Target, a tetratricopeptide repeat protein from Gammaproteobacteria: MDTIIKQAIELRKEAKYQESRDLLATLLDDEKYAAKAHLHIAWSYDNQGKEQQAIEHYVLSLSGVLSSVERFDALFGLASTYRSLGLYAEALSYFEQTK

Starting nanobody, numbered sequentially along the chain: QVQLVESGGRLVQTGGSLRLSCAASGDTSNIRAMGWFRQAPGKEREFVAAILVSSGSTYYADSVAGRFTISRDNAKNTVALQMNSLKPEDTAIYYCAALVLLSSVLAKWYWGQGTQVTVSS

Backbone model:
């Protein structure tokens, strides 16, 4: 399963965003990897400037099993995306949770 | 609900080849990937191979890469697994699987009953 995440990262680097997300979707029914898959899906949407879709997936990643580093990444990504939308109170709230 | 029927499992010798087939029926409209998982005695079910519906791209577990090939045939709800250079470690029940998108953010794998593959030394 780490192989699937690695391949999805390479697809995102190649700007093959939908293929990357389709591959990550194969992990969404696996409790061990679903939160991590959501995080990478959120990053894919962020790279395309699709902030609302990214937010949905950041939130789902934070509701699952993440390492402390992954949790920091999800909170920071969520906060940064809210800031990009001009939603500064929400952004501040999530930046505060990274501390 | 989607139904999956596997076929082709049998006993083969080390170094041999075997082709598994699977047909999906029922509610197939939201299938996003088809694939194969396997479960050896006393072990957890593990991923073997998948093919994405939208792109046709294929993905393999490291343990089978270069030896197994997943393909879709003329009917897009039918998938096959060509298994070459079989090893005793490939002995398992092989499950056909379909990934169904249930919402914009939720996907679930559905499983067939499995077909036994036994590789003798």
């Amino acid at each position: 399963m780490d192989t699937i995440i690695k391949q999805a990262i390479e697809l995102r680097k190649e700007a093959k965003y939908q293929e990357s997300r389709d591959l990550l979707a194969t992990l969404l029914d696996d409790e061990k990897y679903a939160a991590k898959a959501h995080l990478h899906i959120a990053w894919s949407y962020d790279n395309q400037g699709k902030e609302q879709q990214a937010i949905e997936h950041y939130v789902l990643s934070l509701s699952g099993v993440l390492s402390s580093v992954e949790r920091f990444d999800a909170l920071f990504g969520l906060a940064s995306t809210y800031r990009s939308l001009g939603l500064y109170a929400e952004a501040l709230s999530y930046f505060e949770q990274t501390k | 609900q989607v139904q999956l029927v596997e076929s082709g499992g049998r006993l083969v010798q080390t170094g041999g080849s075997l082709r598994l087939s699977c047909a999906a029926s029922g509610d197939t409209s939201n299938i996003r990937a088809m694939g194969w998982f396997r479960q050896a005695p006393g072990k957890e079910r593990e991923f073997v191979a998948a093919i994405l519906v939208s792109s046709g791209s294929t993905y393999y577990a490291d343990s089978v890469a270069g030896r197994f090939t997943i393909s879709r045939d003329n009917a897009k709800n039918t998938v096959a697994l060509q298994m070459n250079s079989l090893k005793p470690e490939d002995t398992a029940i092989y499950y056909c699987a379909a990934l169904v998108l249930l919402s914009s953010v939720l996907a679930k794998w559905y499983w067939g009953q499995g077909t036994q593959v036994t590789v003798s030394s």

All structures and binding changes described here were computed predictions, not laboratory measurements.

## Mutant 1: positions 57 and 108

With asparagine in place of Ser57 (CDR2) and histidine in place of Lys108 (CDR3), predicted binding was much weaker than for the starting nanobody. Ser57 had hydrogen-bonded to target Glu19, and Lys108 had rested against target Asp29. The mutant could not be placed reliably, and neither substitution could be blamed individually. The starting design remained the template, meaning the best design so far.

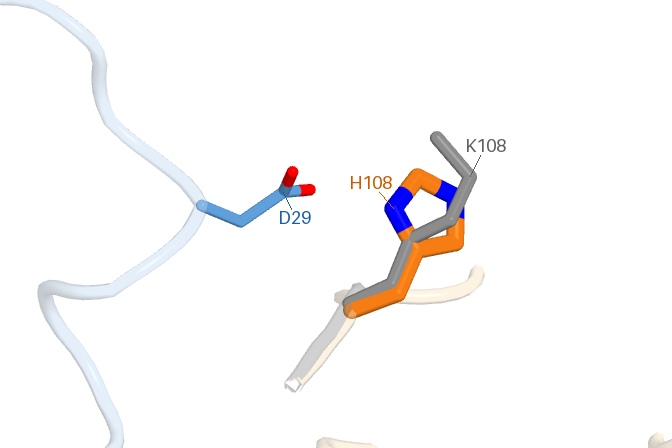
Histidine in place of binder Lys108 near target Asp29, with the old side chain gray, the new one orange and target residues blue. These views use one predicted model apiece and draw its polar contacts as dashes; the text follows the consensus of the predictions, so the two can differ.

## Mutant 2: positions 59 and 99

On this prediction, asparagine in place of Tyr59 (CDR2) together with glutamine in place of Leu99 (CDR3) would greatly weaken binding. Tyr59 had lain against target Gln7 and Leu23 and hydrogen-bonded to Glu19, while Leu99 had contacted target Ala25 and Thr26. No dependable binding mode emerged, possibly because polar amides replaced two largely nonpolar contacts.

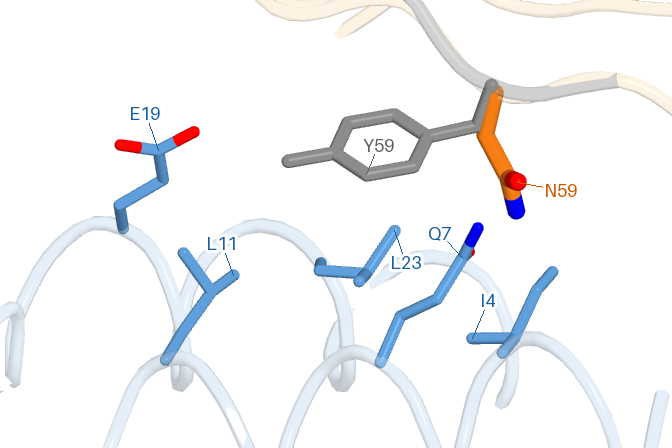
Asparagine in place of Tyr59, overlaid on the template's pose, with target Ile4, Gln7, Leu11, Glu19 and Leu23.

## Mutant 3: position 59

Glycine in place of Tyr59 left the nanobody a far weaker predicted binder, with an uncertain position on the target. Removing this side chain was thus damaging by itself, although the ring and its hydroxyl were lost together.

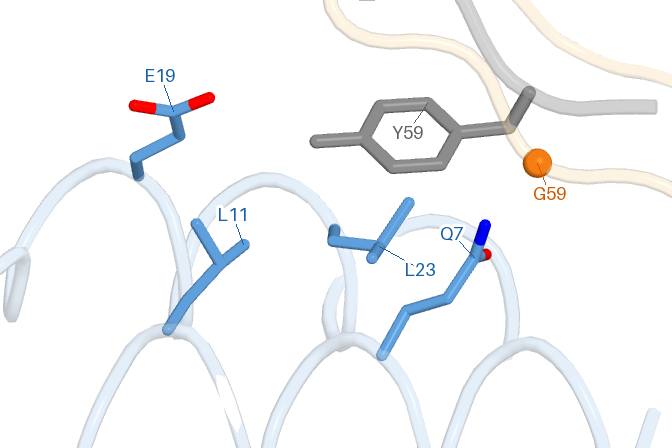
Glycine in place of Tyr59, with target Gln7, Leu11, Glu19 and Leu23.

## Mutant 4: position 59

Predicted binding with phenylalanine in place of Tyr59 was about the same. The ring still met target Gln7 and Leu23, but the hydrogen bond to Glu19 was gone. Taken with the glycine result, this suggested that the ring mattered more than the hydroxyl. The template kept tyrosine.

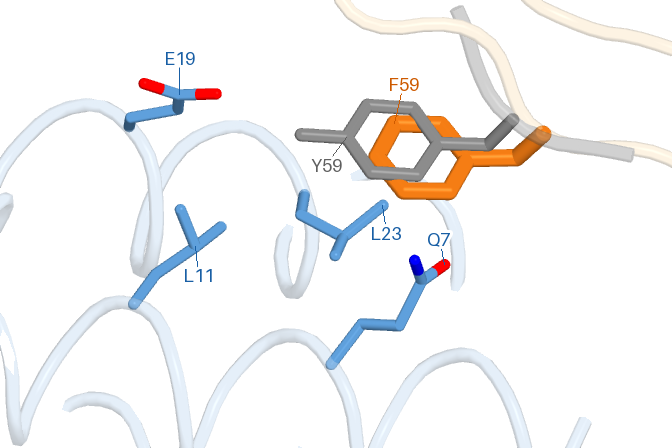
Phenylalanine in place of Tyr59, with target Gln7, Leu11, Glu19 and Leu23.

## Mutant 5: position 104

According to the model, leucine in place of Ser104 (CDR3) would weaken binding. Serine had grazed target Glu56 and His57, whereas leucine only brushed His57. The added hydrophobic bulk found no new surface to cover, though such faint contacts did not fully explain the decline.

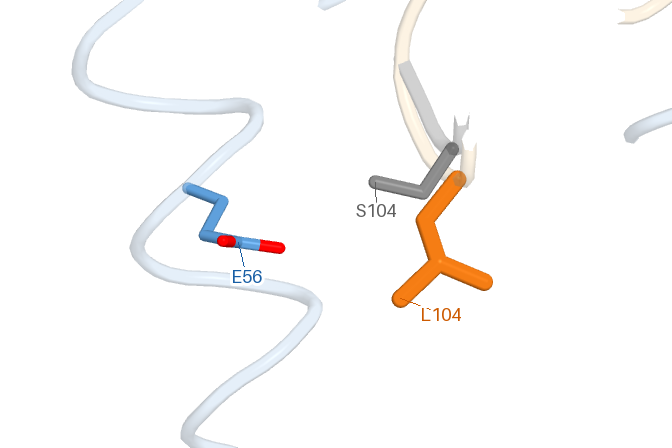
Leucine in place of Ser104, with target Glu56.

## Mutant 6: position 107

Glutamine in place of Ala107 (CDR3) produced a much weaker predicted binder. Alanine had made only light contact with target Ala25, Leu28 and Asp29, yet the mutant had no well-defined placement. A longer, polar side chain may have fitted poorly in this partly nonpolar space.

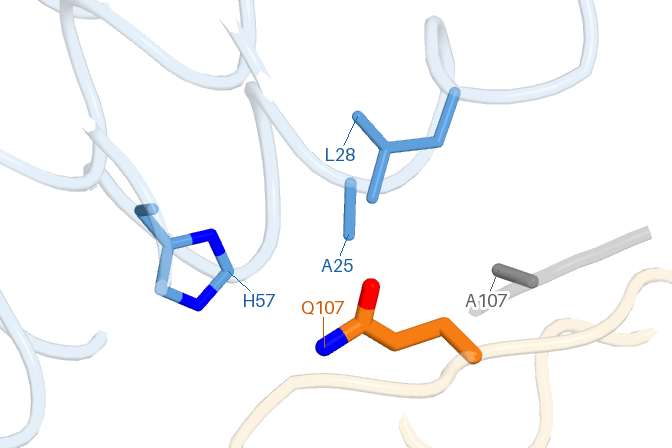
Glutamine in place of Ala107, with target Ala25, Leu28 and His57.

## Mutant 7: positions 52 and 59

Computed binding with aspartate in place of Leu52 (CDR2) and serine in place of Tyr59 was far weaker. Leu52 had sat against target Asp22 and Leu23, and the mutant complex was not reliably modelled. Aspartate might have been repelled by Asp22, but the loss of the ring at position 59 could have sufficed.

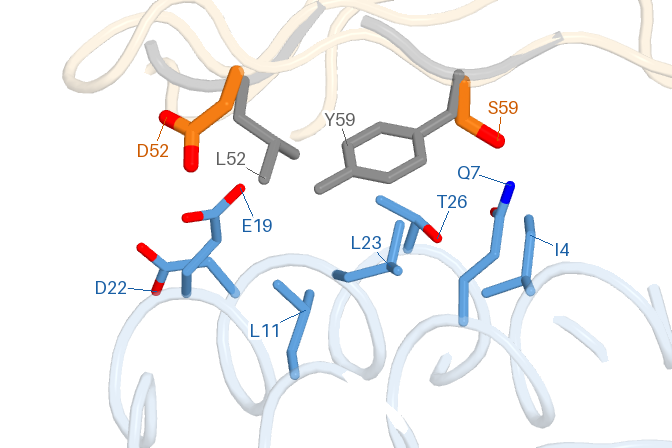
Aspartate in place of Leu52 and serine in place of Tyr59, overlaid on the template's pose, with target Ile4, Gln7, Leu11, Glu19, Asp22, Leu23 and Thr26.

## Mutant 8: position 52

On this prediction, asparagine in place of Leu52 would sharply reduce binding. The model could not settle on an arrangement for the complex. Asparagine is uncharged and close to leucine in size, so the likely cost was the loss of a hydrophobic partner for target Leu23.

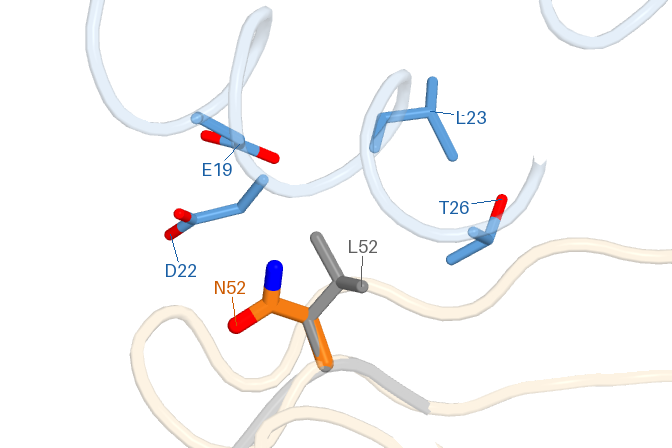
Asparagine in place of Leu52, overlaid on the template's pose, with target Glu19, Asp22, Leu23 and Thr26.

## Mutant 9: position 57

Glycine in place of Ser57 made the nanobody a stronger predicted binder. The hydrogen bond to target Glu19 gave way to a marginal contact, so the contacts did not account for the gain. Glycine's backbone freedom may have let CDR2 sit more comfortably. This mutant became the template.

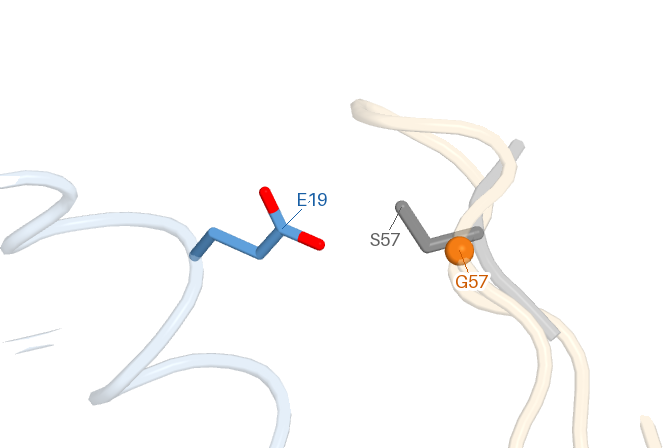
Glycine in place of Ser57, with target Glu19.

## Mutant 10: positions 54 and 108

Predicted binding with arginine in place of both Ser54 (CDR2) and Lys108 was stronger. Ser54 had hydrogen-bonded to target Asp22, whereas Arg54 formed a salt bridge with it and also lay against target Gln18. Arg108 contacted target Asp29, as lysine had. The new charge pair was a plausible cause, but the two substitutions were not separated here. Both entered the template.

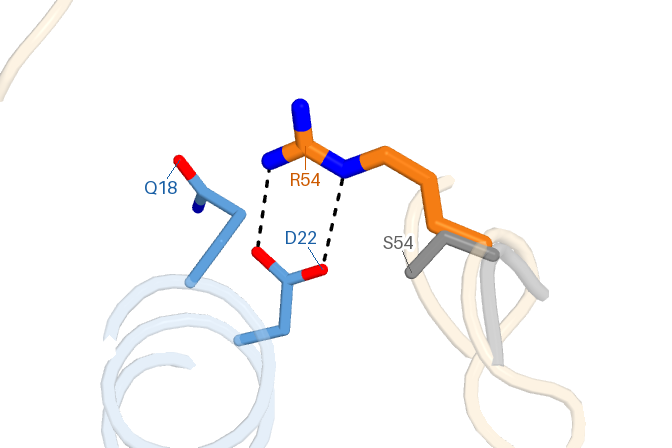
Arginine in place of Ser54, with target Gln18 and Asp22.

## Mutant 11: position 52

In the model, arginine in place of Leu52 would make binding much weaker. Although its charge complemented target Asp22, no credible pose was obtained. As with asparagine, the result pointed to a need for a nonpolar side chain beside target Leu23.

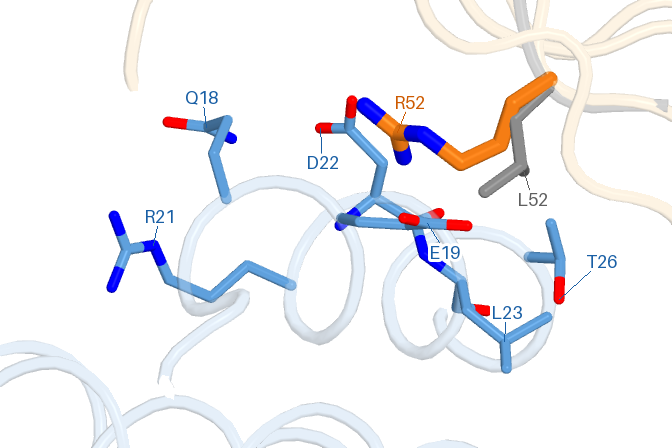
Arginine in place of Leu52, overlaid on the template's pose, with target Gln18, Glu19, Arg21, Asp22, Leu23 and Thr26.

## Mutant 12: position 109

Proline in place of Trp109 (CDR3) gave a far weaker predicted binder. Tryptophan had covered target Thr26 and hydrogen-bonded to its backbone, while its own backbone bonded to target Asp29. Proline has neither an indole ring nor a backbone NH and can distort a loop, any of which might explain why the mutant's placement was unresolved.

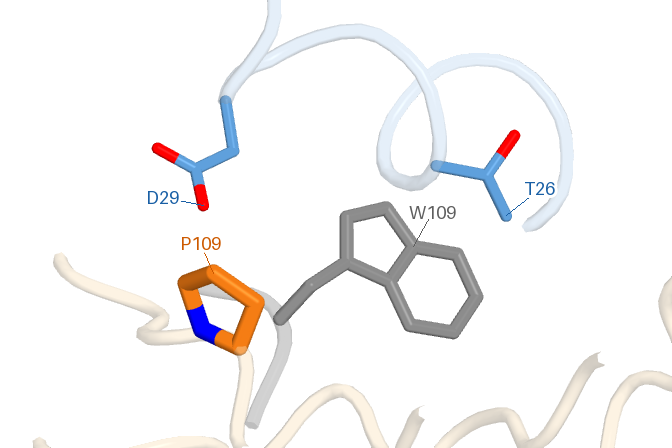
Proline in place of Trp109, overlaid on the template's pose, with target Thr26 and Asp29.

## Mutant 13: position 54

Modelled binding with methionine in place of Arg54 was weaker. Methionine lost the contact with target Gln18 and only skimmed Asp22. Binder Arg32 formed a salt bridge with Asp22 instead, evidently without making up the loss. This suggested that position 54 benefited from arginine's charged group beyond side-chain length alone.

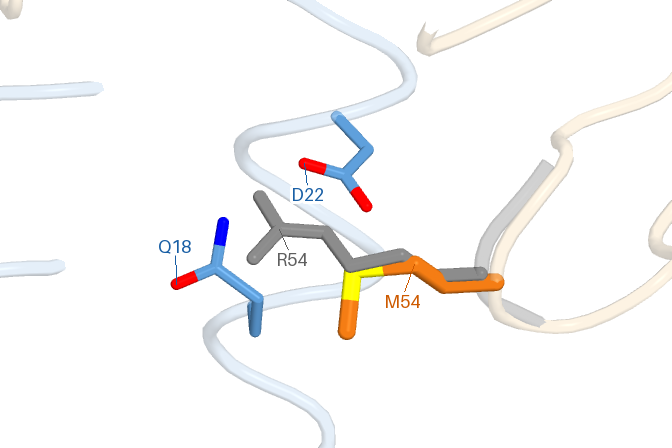
Methionine in place of Arg54, with target Gln18 and Asp22.

## Mutant 14: positions 99 and 109

On this prediction, lysine in place of Leu99 combined with serine in place of Trp109 would weaken binding greatly. Both original residues had contacted target Thr26, with Leu99 also meeting Ala25. The mutant's orientation was uncertain, perhaps because this patch lost its hydrophobic cover, but the share of each substitution was unknown.

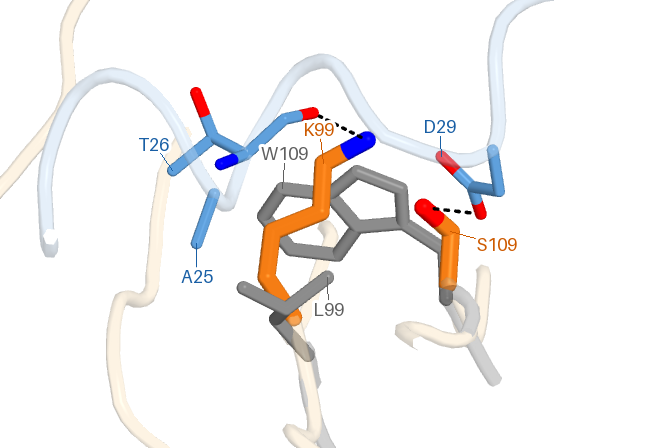
Lysine in place of Leu99 and serine in place of Trp109, with target Ala25, Thr26 and Asp29.

## Mutant 15: position 32

Serine in place of Arg32 (CDR1) yielded a stronger predicted binder. Arg32 had only glanced against target Asp22, and serine made no lasting contact, but binder Arg54 gained a hydrogen bond to target Gln18. Removing a second positive charge near Asp22 may have allowed Arg54 to settle better. Ser32 was carried into the template.

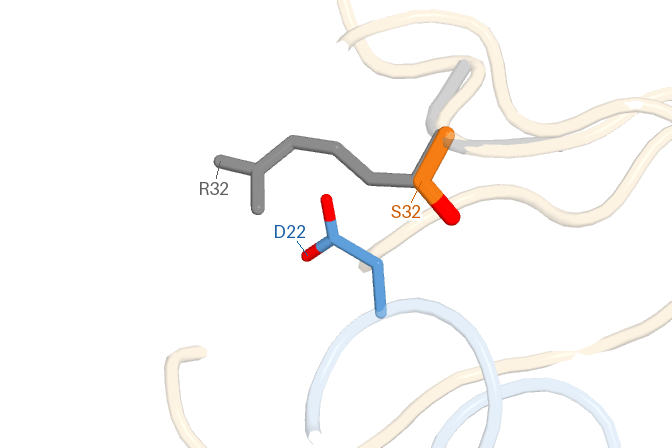
Serine in place of Arg32, with target Asp22.

## Mutant 16: position 105

Computed binding with threonine in place of Val105 (CDR3) was essentially unchanged. In the current template, valine lay against target Glu56, His57 and Leu60, and threonine retained the last two contacts. Their similar branched shapes probably explained the tolerance. Valine was kept.

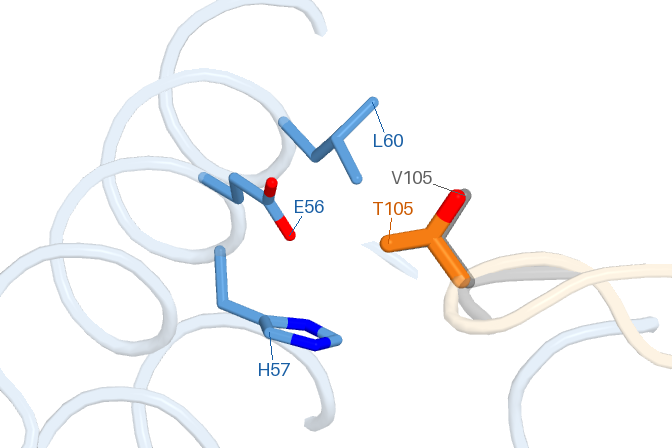
Threonine in place of Val105, with target Glu56, His57 and Leu60.

## Mutant 17: position 99

According to the model, isoleucine in place of Leu99 would make binding far weaker. No trustworthy complex was obtained, even though the two residues have the same mass and similar hydrophobicity. Isoleucine branches nearer the backbone, which may have disturbed the loop or its fit against target Ala25 and Thr26.

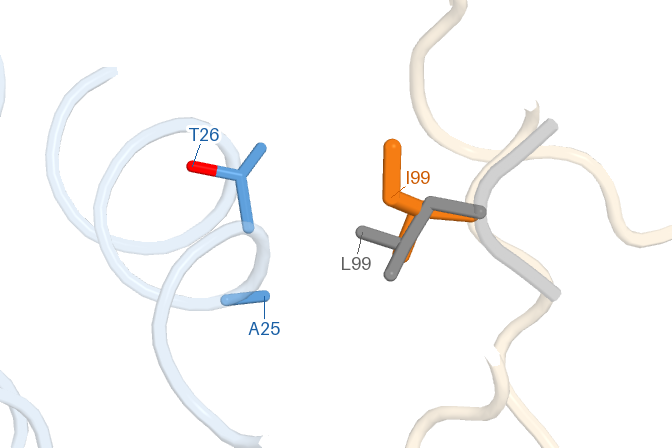
Isoleucine in place of Leu99, with target Ala25 and Thr26.

## Mutant 18: position 100

Arginine in place of Val100 (CDR3) left the nanobody predicted to bind much like the template. Neither side chain contacted the target consistently, which probably explained why so large a chemical change had little effect. It was not carried forward.

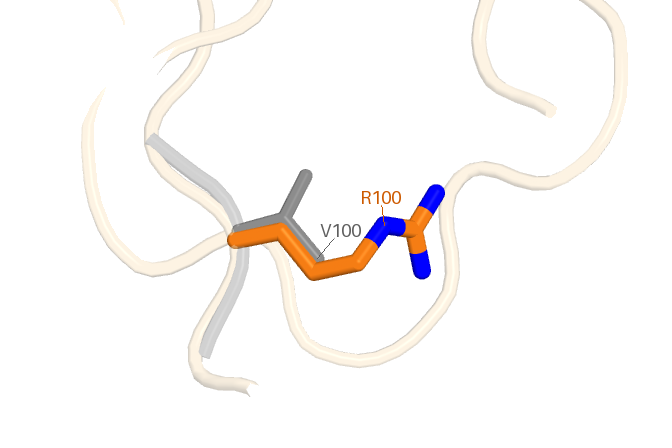
Arginine in place of Val100, with no target residue near enough to be drawn.

## Mutant 19: positions 100 and 105

Predicted binding with arginine in place of Val100 and threonine in place of Val105 was about the same. Arg100 again had no persistent target contact, while Thr105 met target Glu56, His57 and Leu60, as valine did. The two individually neutral substitutions remained neutral together, and the template was retained.

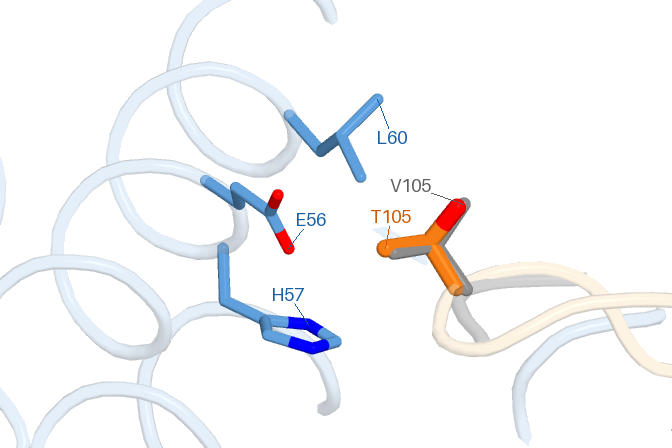
Threonine in place of Val105, with target Glu56, His57 and Leu60.

## Best design and target preferences

Mutant 15 was the best overall, with a confidently modelled interface and much stronger predicted binding than the starting nanobody. It carried serine in place of Arg32, arginine in place of Ser54, glycine in place of Ser57 and arginine in place of Lys108.

Final sequence: QVQLVESGGRLVQTGGSLRLSCAASGDTSNISAMGWFRQAPGKEREFVAAILVRSGGTYYADSVAGRFTISRDNAKNTVALQMNSLKPEDTAIYYCAALVLLSSVLARWYWGQGTQVTVSS

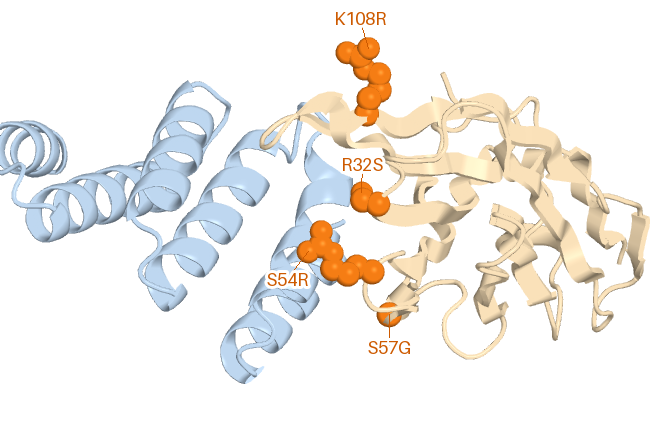
The final complex, with the target pale blue, the binder pale orange and the side chains that differ from the start shown as orange spheres.

The predictions favored nonpolar cover along the target helix bearing Leu23, Ala25 and Thr26. Binder Leu52 and an aromatic ring at position 59, tyrosine or phenylalanine, shared target Leu23. Binder Leu99 lay against Ala25 and Thr26, while Trp109 covered Thr26 and made hydrogen bonds to Thr26 and Asp29.

At the target's acidic residues, the predictions favored arginine at binder position 54, pairing with Asp22 and bonding to Gln18, with serine preferred to a second arginine at position 32. Near target Glu19, glycine was preferred at position 57, and binder Ser55 and Tyr59 supplied hydrogen bonds. Binder Arg108 contacted target Asp29, although its separate benefit was not established.

Elsewhere, binder Ala107 suited the space beside target Leu28, and position 105 accepted valine or threonine against target His57 and Leu60. Framework Phe47 contacted target Met1 and Ile4 but was never varied, and position 100 offered no gain from arginine.

The predictions disfavored polar or charged residues at binder position 52, loss of the ring at 59, methionine at 54, and replacement of Leu99, even by isoleucine. They also argued against removing Trp109 or enlarging the small side chains at 104 and 107, despite their initially faint contact with the target.